Biochemist: The target is a putative bacterial N-acetyltransferase.

Target sequence: MPLIRPLAAADSLADLTSLLHRAYARLAAMGLNYTAADQTPEVTAQRIAGGQCFVAELDGRLVGTVLVHPTYARNVCAWFTRPGVAAVHQFAVEPALQGRGVGRALLAACEAWARREGFAELAMDTAEPATHLVALYTRLGWQPVGHVQWPGKVYRSVVLSKALNAVLPAEPAR

Starting binder sequence: MSKEEKFLKILKLSKKILKKLIKEFKKKKDNPGYEMVKKVSKKSVDDYTLKEIQEILDNLLHN

A model of the two together, with the target as the first chain:
Amino acid sequence: MPLIRPLAAADSLADLTSLLHRAYARLAAMGLNYTAADQTPEVTAQRIAGGQCFVAELDGRLVGTVLVHPTYARNVCAWFTRPGVAAVHQFAVEPALQGRGVGRALLAACEAWARREGFAELAMDTAEPATHLVALYTRLGWQPVGHVQWPGKVYRSVVLSKALNAVLPAEPAR
Amino acid sequence: MSKEEKFLKILKLSKKILKKLIKEFKKKKDNPGYEMVKKVSKKSVDDYTLKEIQEILDNLLHN
């Protein structure tokens, strides 16, 4: 199984960016202009700076990544500004290794980080037409809670949420 | 790298990225982000704080 760890200074941002390009290529082929599909290593560095980046390492190679960001003070996605919400971004697994639990392990690292830092909820968004991703996240316990239209995107995103603390259970959506 | 060096590096990088995005968005007036870029470009990028630039980029570079 790949090692899940924080991104280190010695890790190659160029390799991480190439991984993002490969993982998001299917979405780009669907006509969905995700930033991760063609972002530069400079953009990768800038996006990481505000949060905690985890990577999956196998045999010295980066095979997965995820970024978790603390609650935003201001954001086009209002859900990301709710108290106690941390947001997940730049979530990618090497295509040949998808479906083997790497993504689940990366999300578990985000959950562990969020609990340690005092957050009660994780949120993310993905393109509404990416129904395979919405179905995947639903199976992993995420629930749709709204929509957002990002500047410059040709798609509307569905916003997904996962509660981390079960002490005060949320009322089920009906 | 010191905290000050990291701050200045991220600030320089963020300014460079924002200036580039302003140019790209202005070329395509039918871009859904054009109105946000038009508002942002009324002020010099060099007059923004790092926090302000990061907030703008969080919306322009998302997903």

All structures and changes in binding discussed here are predictions, not measurements. Does the binder replacement K15Q reduce binding to the target?

Structural biologist: No, predicted binding holds. Neither lysine nor glutamine at this position in helix 1 makes a lasting contact with the target, which may be why the charge is dispensable. The starting sequence remains the working design.

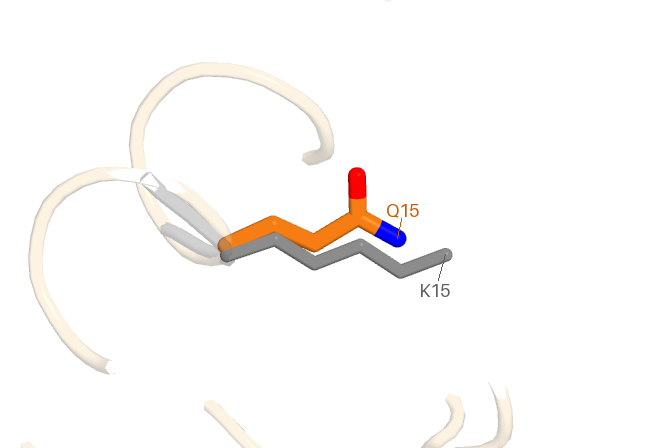
K15Q is shown with the old side chain gray and the new one orange; target residues, blue in close-ups, are too distant to appear. The close-ups each come from a single predicted structure, whose polar contacts are dashed; a bond that most other predictions lack is treated as absent in the text.

Biochemist: What is the expected affinity change for I17H with D58T?

Structural biologist: A large decrease. Binder I17 rests against target V43 and Q46, and binder D58, in helix 3, against target Y72. The candidate has no reliable bound position. Histidine may be too polar or awkwardly shaped for the isoleucine's place, but either replacement could be responsible.

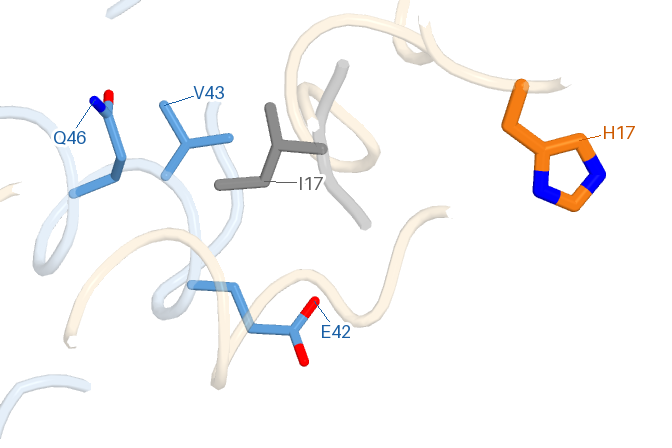
I17H is overlaid on the earlier pose beside target E42, V43 and Q46.

Biochemist: Would you classify binding with F25S and N31M as increased, decreased or unchanged?

Structural biologist: Increased, by prediction, so this becomes the working design. Binder F25 in helix 1 lies against target G152, which the binder's loop residue N31 only grazes. Neither new side chain holds a steady contact. Elsewhere, binder E55 gains packing against target R74, while binder H62 loses its backbone hydrogen bond to target K153. These contacts do not readily explain the gain.

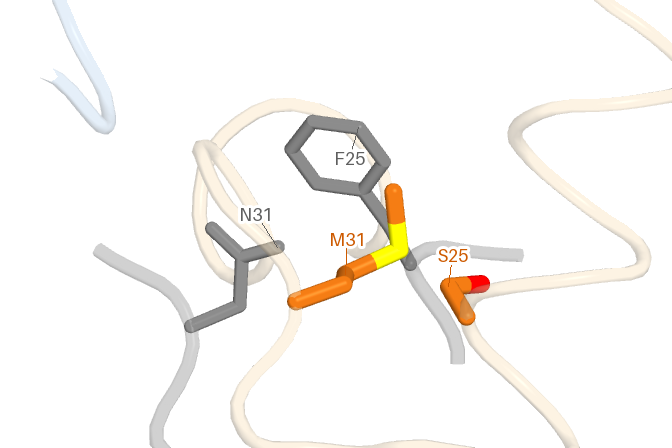
F25S and N31M are shown with the old binder overlaid on the new pose.

Biochemist: Does L13K with L57H reduce binding?

Structural biologist: Yes, predicted binding falls sharply. Binder L13 covers E42, A45 and Q46 on a target helix, and binder L57 reaches the same Q46 from helix 3. With lysine and histidine there, the binder cannot be placed with confidence. This surface may need nonpolar partners, though the pair leaves each replacement's share unknown.

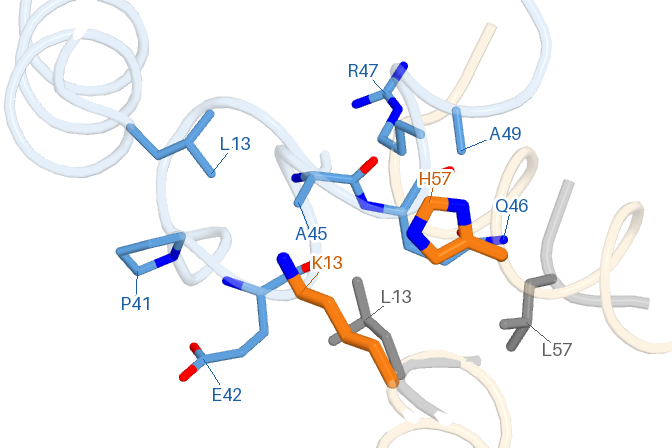
L13K and L57H are overlaid on the earlier pose near target E42, A45, Q46 and A49.

Biochemist: What affinity change is expected from K51E with N59I?

Structural biologist: None to speak of, so neither is kept. In binder helix 3, K51 only brushes target A73, and glutamate finds no steady partner. Binder N59 touches target V76 and hydrogen-bonds to its backbone. Isoleucine gives up that bond but lies against both V76 and target P151, so nonpolar contact may offset the loss.

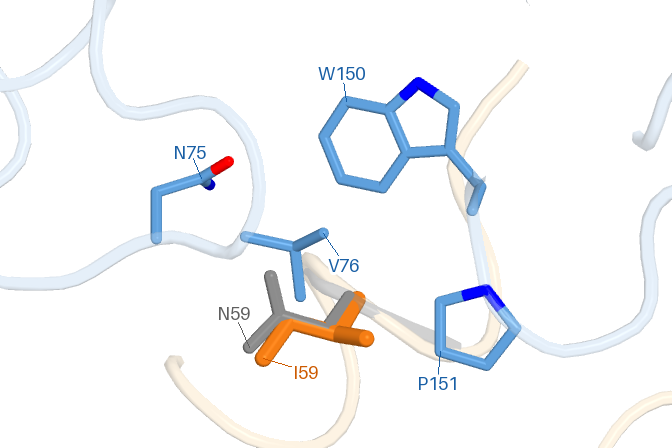
N59I is shown with target N75, V76, W150 and P151.

Biochemist: Is binding increased, decreased or unchanged by I17T with D58T?

Structural biologist: Greatly decreased, in the prediction. In the working design, binder I17 meets target E42, V43 and Q46, and binder D58 meets target Y72. This candidate has no dependable pose. Threonine offers less nonpolar surface than isoleucine, but both candidates altering position 17 also carry D58T, so the cause stays ambiguous.

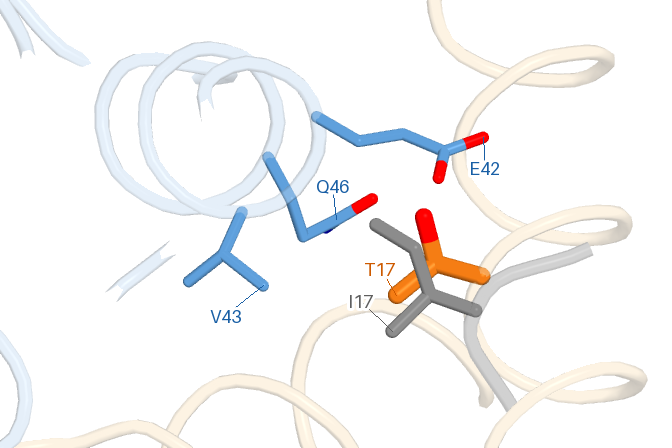
I17T is shown with target E42, V43 and Q46.

Biochemist: Does Q54M reduce binding?

Structural biologist: No, computed binding holds. Binder Q54 in helix 3 skims target Q46, whereas methionine settles against target A49, a reasonable nonpolar match. Binder L61 and H62 also pick up contacts with target R47. The additions bring no clear advantage, and the working design stays as it is.

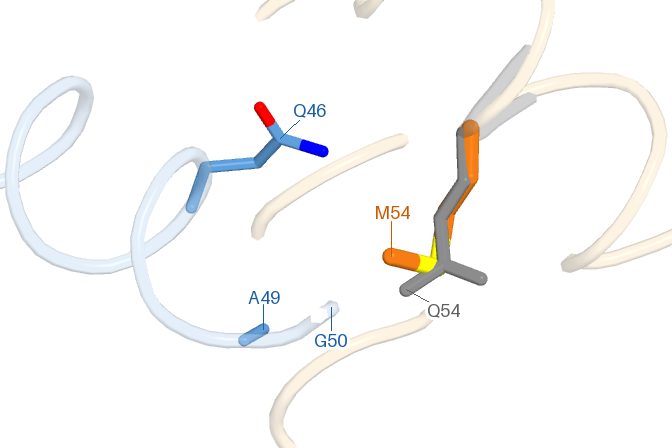
Q54M is shown with target Q46, A49 and G50.

Biochemist: What is the expected affinity change for F7E with I10Q?

Structural biologist: Essentially none, and neither is carried forward. Both lie in binder helix 1, where position 7 has no steady target contact either way. Position 10 trades packing against target A49 for a hydrogen bond to target Q46, which binder S14 now bonds to as well. The polar contacts may compensate for the lost packing.

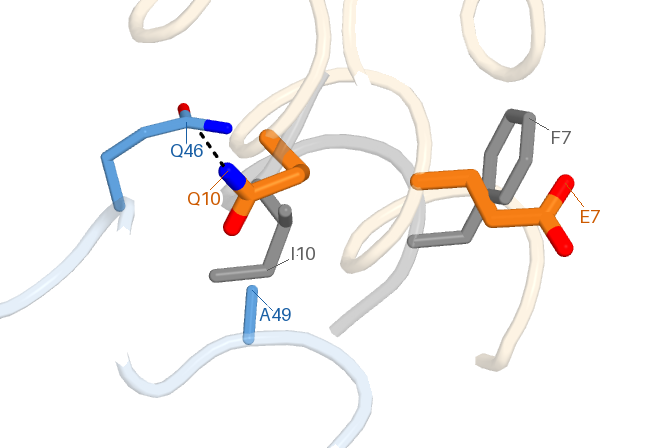
I10Q and F7E are shown with target Q46 and A49.

Biochemist: How would you classify the effect of P32L with H62Q on binding?

Structural biologist: A large predicted decrease. In the binder's loop, leucine keeps proline's contact with target G152 and adds target K153. Near the binder's end, H62 sits against target H89 and W150 and hydrogen-bonds to H89. Glutamine touches both but bonds to target Y72 instead. Binder I10 also loses target A49. The histidine ring may suit those aromatic neighbours better, or proline's rigidity may support the loop.

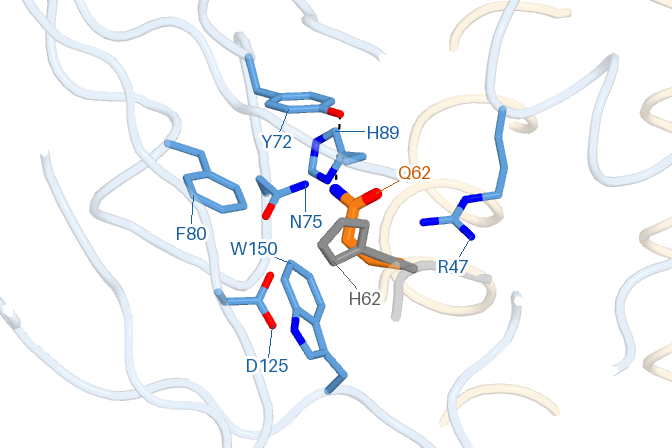
H62Q is shown amid target residues including Y72, H89, D125 and W150.

Biochemist: Does L61M reduce binding?

Structural biologist: No, it holds in the model, and leucine stays. Binder L61, at the end of helix 3, nestles against target T35 and V43, and its backbone hydrogen-bonds to T35. Methionine loses the T35 packing but preserves the bond and the V43 contact, so a flexible nonpolar chain of similar size seems adequate.

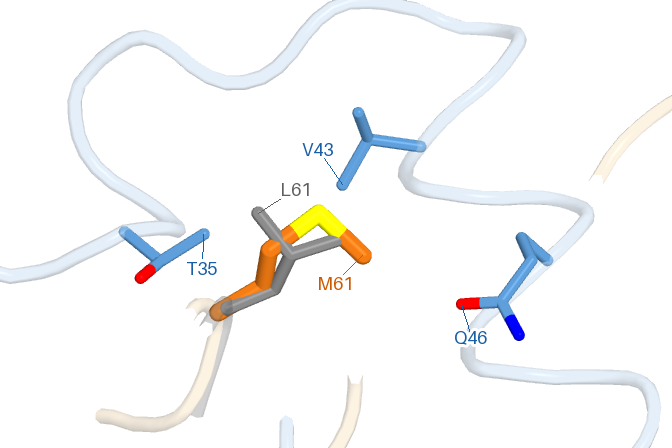
L61M is shown with target T35, V43 and Q46.

Biochemist: What affinity change is expected for I10Y?

Structural biologist: A decrease. Tyrosine retains isoleucine's contact with target A49 and adds both packing and a hydrogen bond to target Q46, so the contacts alone do not explain it. Since glutamine is tolerated here alongside F7E and also bonds to Q46, the ring's bulk is a likelier problem than its polarity.

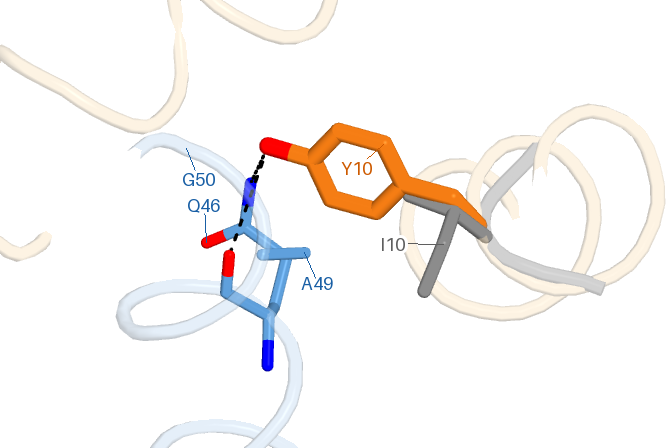
I10Y is shown with target Q46, A49 and G50.

Biochemist: Does L13Q leave binding increased, decreased or unchanged?

Structural biologist: Decreased, as computed. Leucine spans target E42, A45 and Q46, while glutamine holds none of them steadily. Binder I10 also loses target A49, despite a new hydrogen bond nearby between binder S14 and target Q46. Glutamate and glutamine have carbon stems beneath their polar tips, and leucine plausibly suits those stems and the neighbouring alanine.

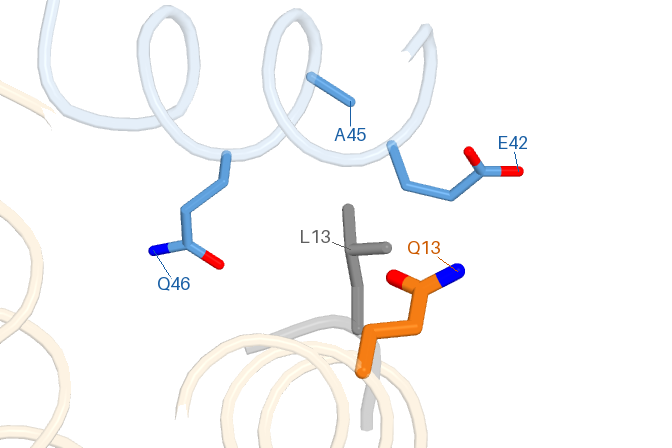
L13Q is shown with target E42, A45 and Q46.

Biochemist: Does S14N with L57F reduce binding?

Structural biologist: Yes, the predicted loss is large. Binder S14 lightly touches target Q46, and binder L57 presses against it. No convincing bound arrangement emerges for the candidate. Both new side chains are bigger, so crowding around that glutamine is plausible, but neither can be singled out.

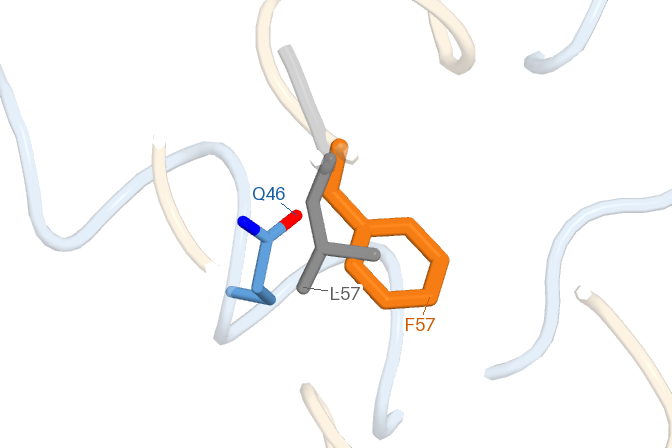
L57F is shown with target Q46.

Biochemist: What is the expected affinity change for L57A with N59M?

Structural biologist: A large decrease, with no trustworthy pose. Alanine lacks most of the side chain that binder L57 lays against target Q46. Methionine cannot reproduce binder N59's hydrogen bond to the backbone of target V76. Because the N59I candidate tolerates losing that bond, I suspect L57A more, though it is not isolated.

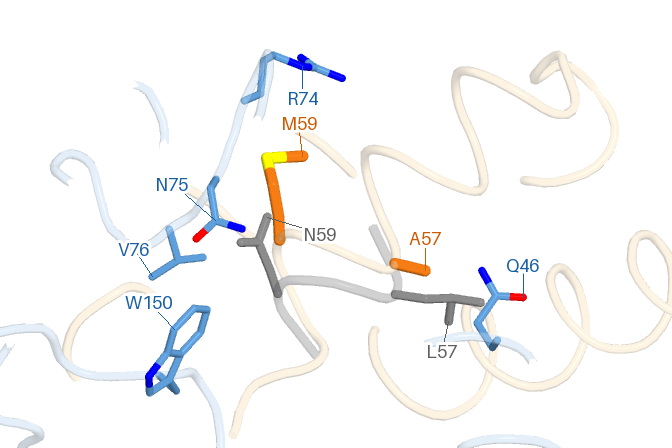
N59M and L57A are shown with target Q46, R74, N75, V76 and W150.

Biochemist: Classify the effect of Q54M with D58A: increased, decreased or unchanged?

Structural biologist: Predicted binding is increased, and both enter the working design. Methionine again exchanges a glancing touch on target Q46 for packing against target A49, while alanine keeps aspartate's contact with target Y72. Binder S14 and N63 gain hydrogen bonds to target Q46 and K153 respectively, and binder L61 meets target R47. Q54M alone is neutral, which points to D58A, by itself or together with methionine. A methyl group may be easier to bury beside tyrosine than a charged carboxylate.

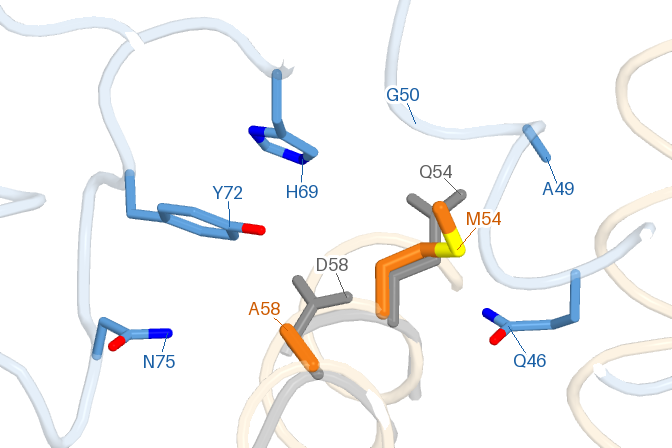
D58A and Q54M are shown with target residues including Q46, A49 and Y72.

Biochemist: Does L21Q reduce binding?

Structural biologist: No, it increases predicted binding and joins the working design. Neither leucine nor glutamine at this helix 1 position steadily touches the target, so the effect appears indirect. Binder I17 gains contact with target E42 as binder K16 loses its packing there. In the binder's loop, M31 now lies against target G152 and K153, while P32 stops packing against G152. A small repositioning could be responsible.

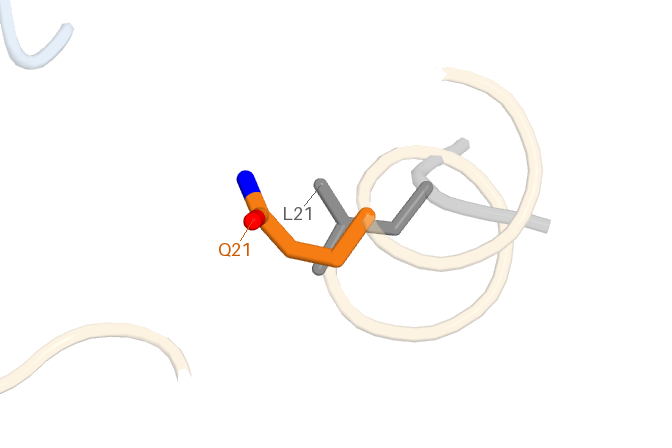
L21Q is shown with no target residue near enough to draw.

Biochemist: What affinity change is expected from L60K with L61F?

Structural biologist: A steep decrease. Binder L60 rests on target P151, while binder L61 fits among target T35, V43 and R47, its backbone bonding to T35 and R47. The candidate's placement is uncertain. Lysine would bring charge to a nonpolar contact and phenylalanine might overfill the leucine's space; either could account for the loss.

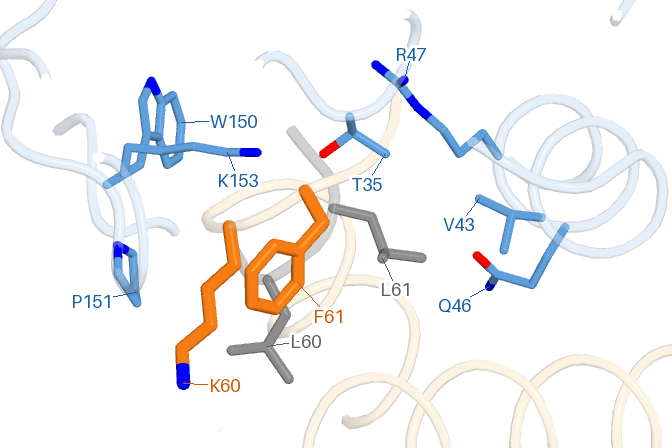
L61F and L60K are overlaid on the earlier pose near target T35, V43, R47 and P151.

Biochemist: Is binding increased, decreased or unchanged with M36R and L61V?

Structural biologist: Strongly decreased, by prediction, again without a reliable pose. Binder M36, in helix 2, shares target P151 with binder L60, and charged arginine may suit that ring poorly. Valine at 61 is shorter than leucine and less favourable in a helix, so it might lose hold of target T35, V43 and R47. The two effects cannot be separated.

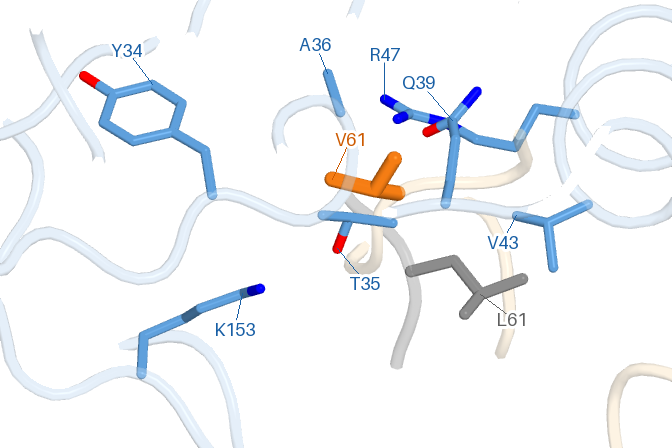
L61V is overlaid on the earlier pose near target Y34, T35, V43 and R47.

Biochemist: Which design is best overall?

Structural biologist: The one carrying L21Q, F25S, N31M, Q54M and D58A. It is predicted to bind far better than the start, with a confidently modelled interface.

Its sequence is: MSKEEKFLKILKLSKKILKKQIKESKKKKDMPGYEMVKKVSKKSVDDYTLKEIMEILANLLHN

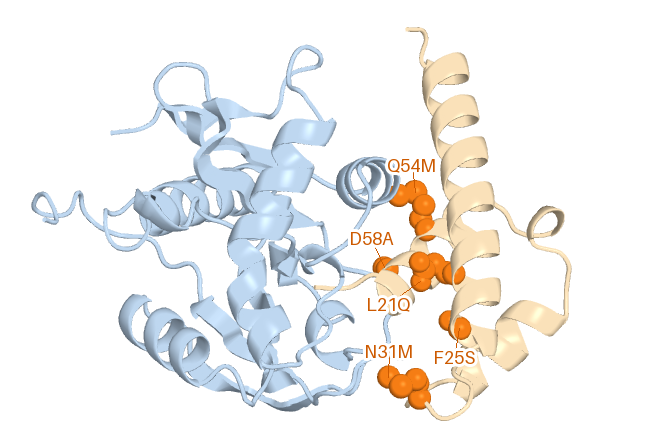
The whole final complex shows the target in pale blue and the binder in pale orange, with side chains that differ from the start as orange spheres.

Biochemist: What does this target want from a binder?

Structural biologist: The predictions favour medium-sized nonpolar side chains along the target helix from E42 to A49, supplied by binder I10, L13, I17, M54 and L57. The evidence is most direct for L13. Around them, binder S14 hydrogen-bonds to target Q46, and binder K16 forms a salt bridge with target E42.

They also favour alanine at binder position 58 against target Y72, at least alongside M54, and leucine or methionine at 61 against target V43. Binder M36 and L60 give target P151 nonpolar partners, and binder M31 and P32 meet the same target loop. Near the binder's end, position 59 accepts asparagine or isoleucine beside target V76, H62 lies against target W150, and N63 hydrogen-bonds to the backbones of target T35 and D125.

The predictions argue against a polar residue at binder position 13 or tyrosine at 10. With less certainty, because the replacements come in pairs, they discourage polar residues at 17, charge at 36 or 60, markedly larger or smaller side chains at 57 or 61, and replacing P32 or H62. Added contacts do not guarantee better predicted binding, and a position off the interface, such as 21, can still improve it.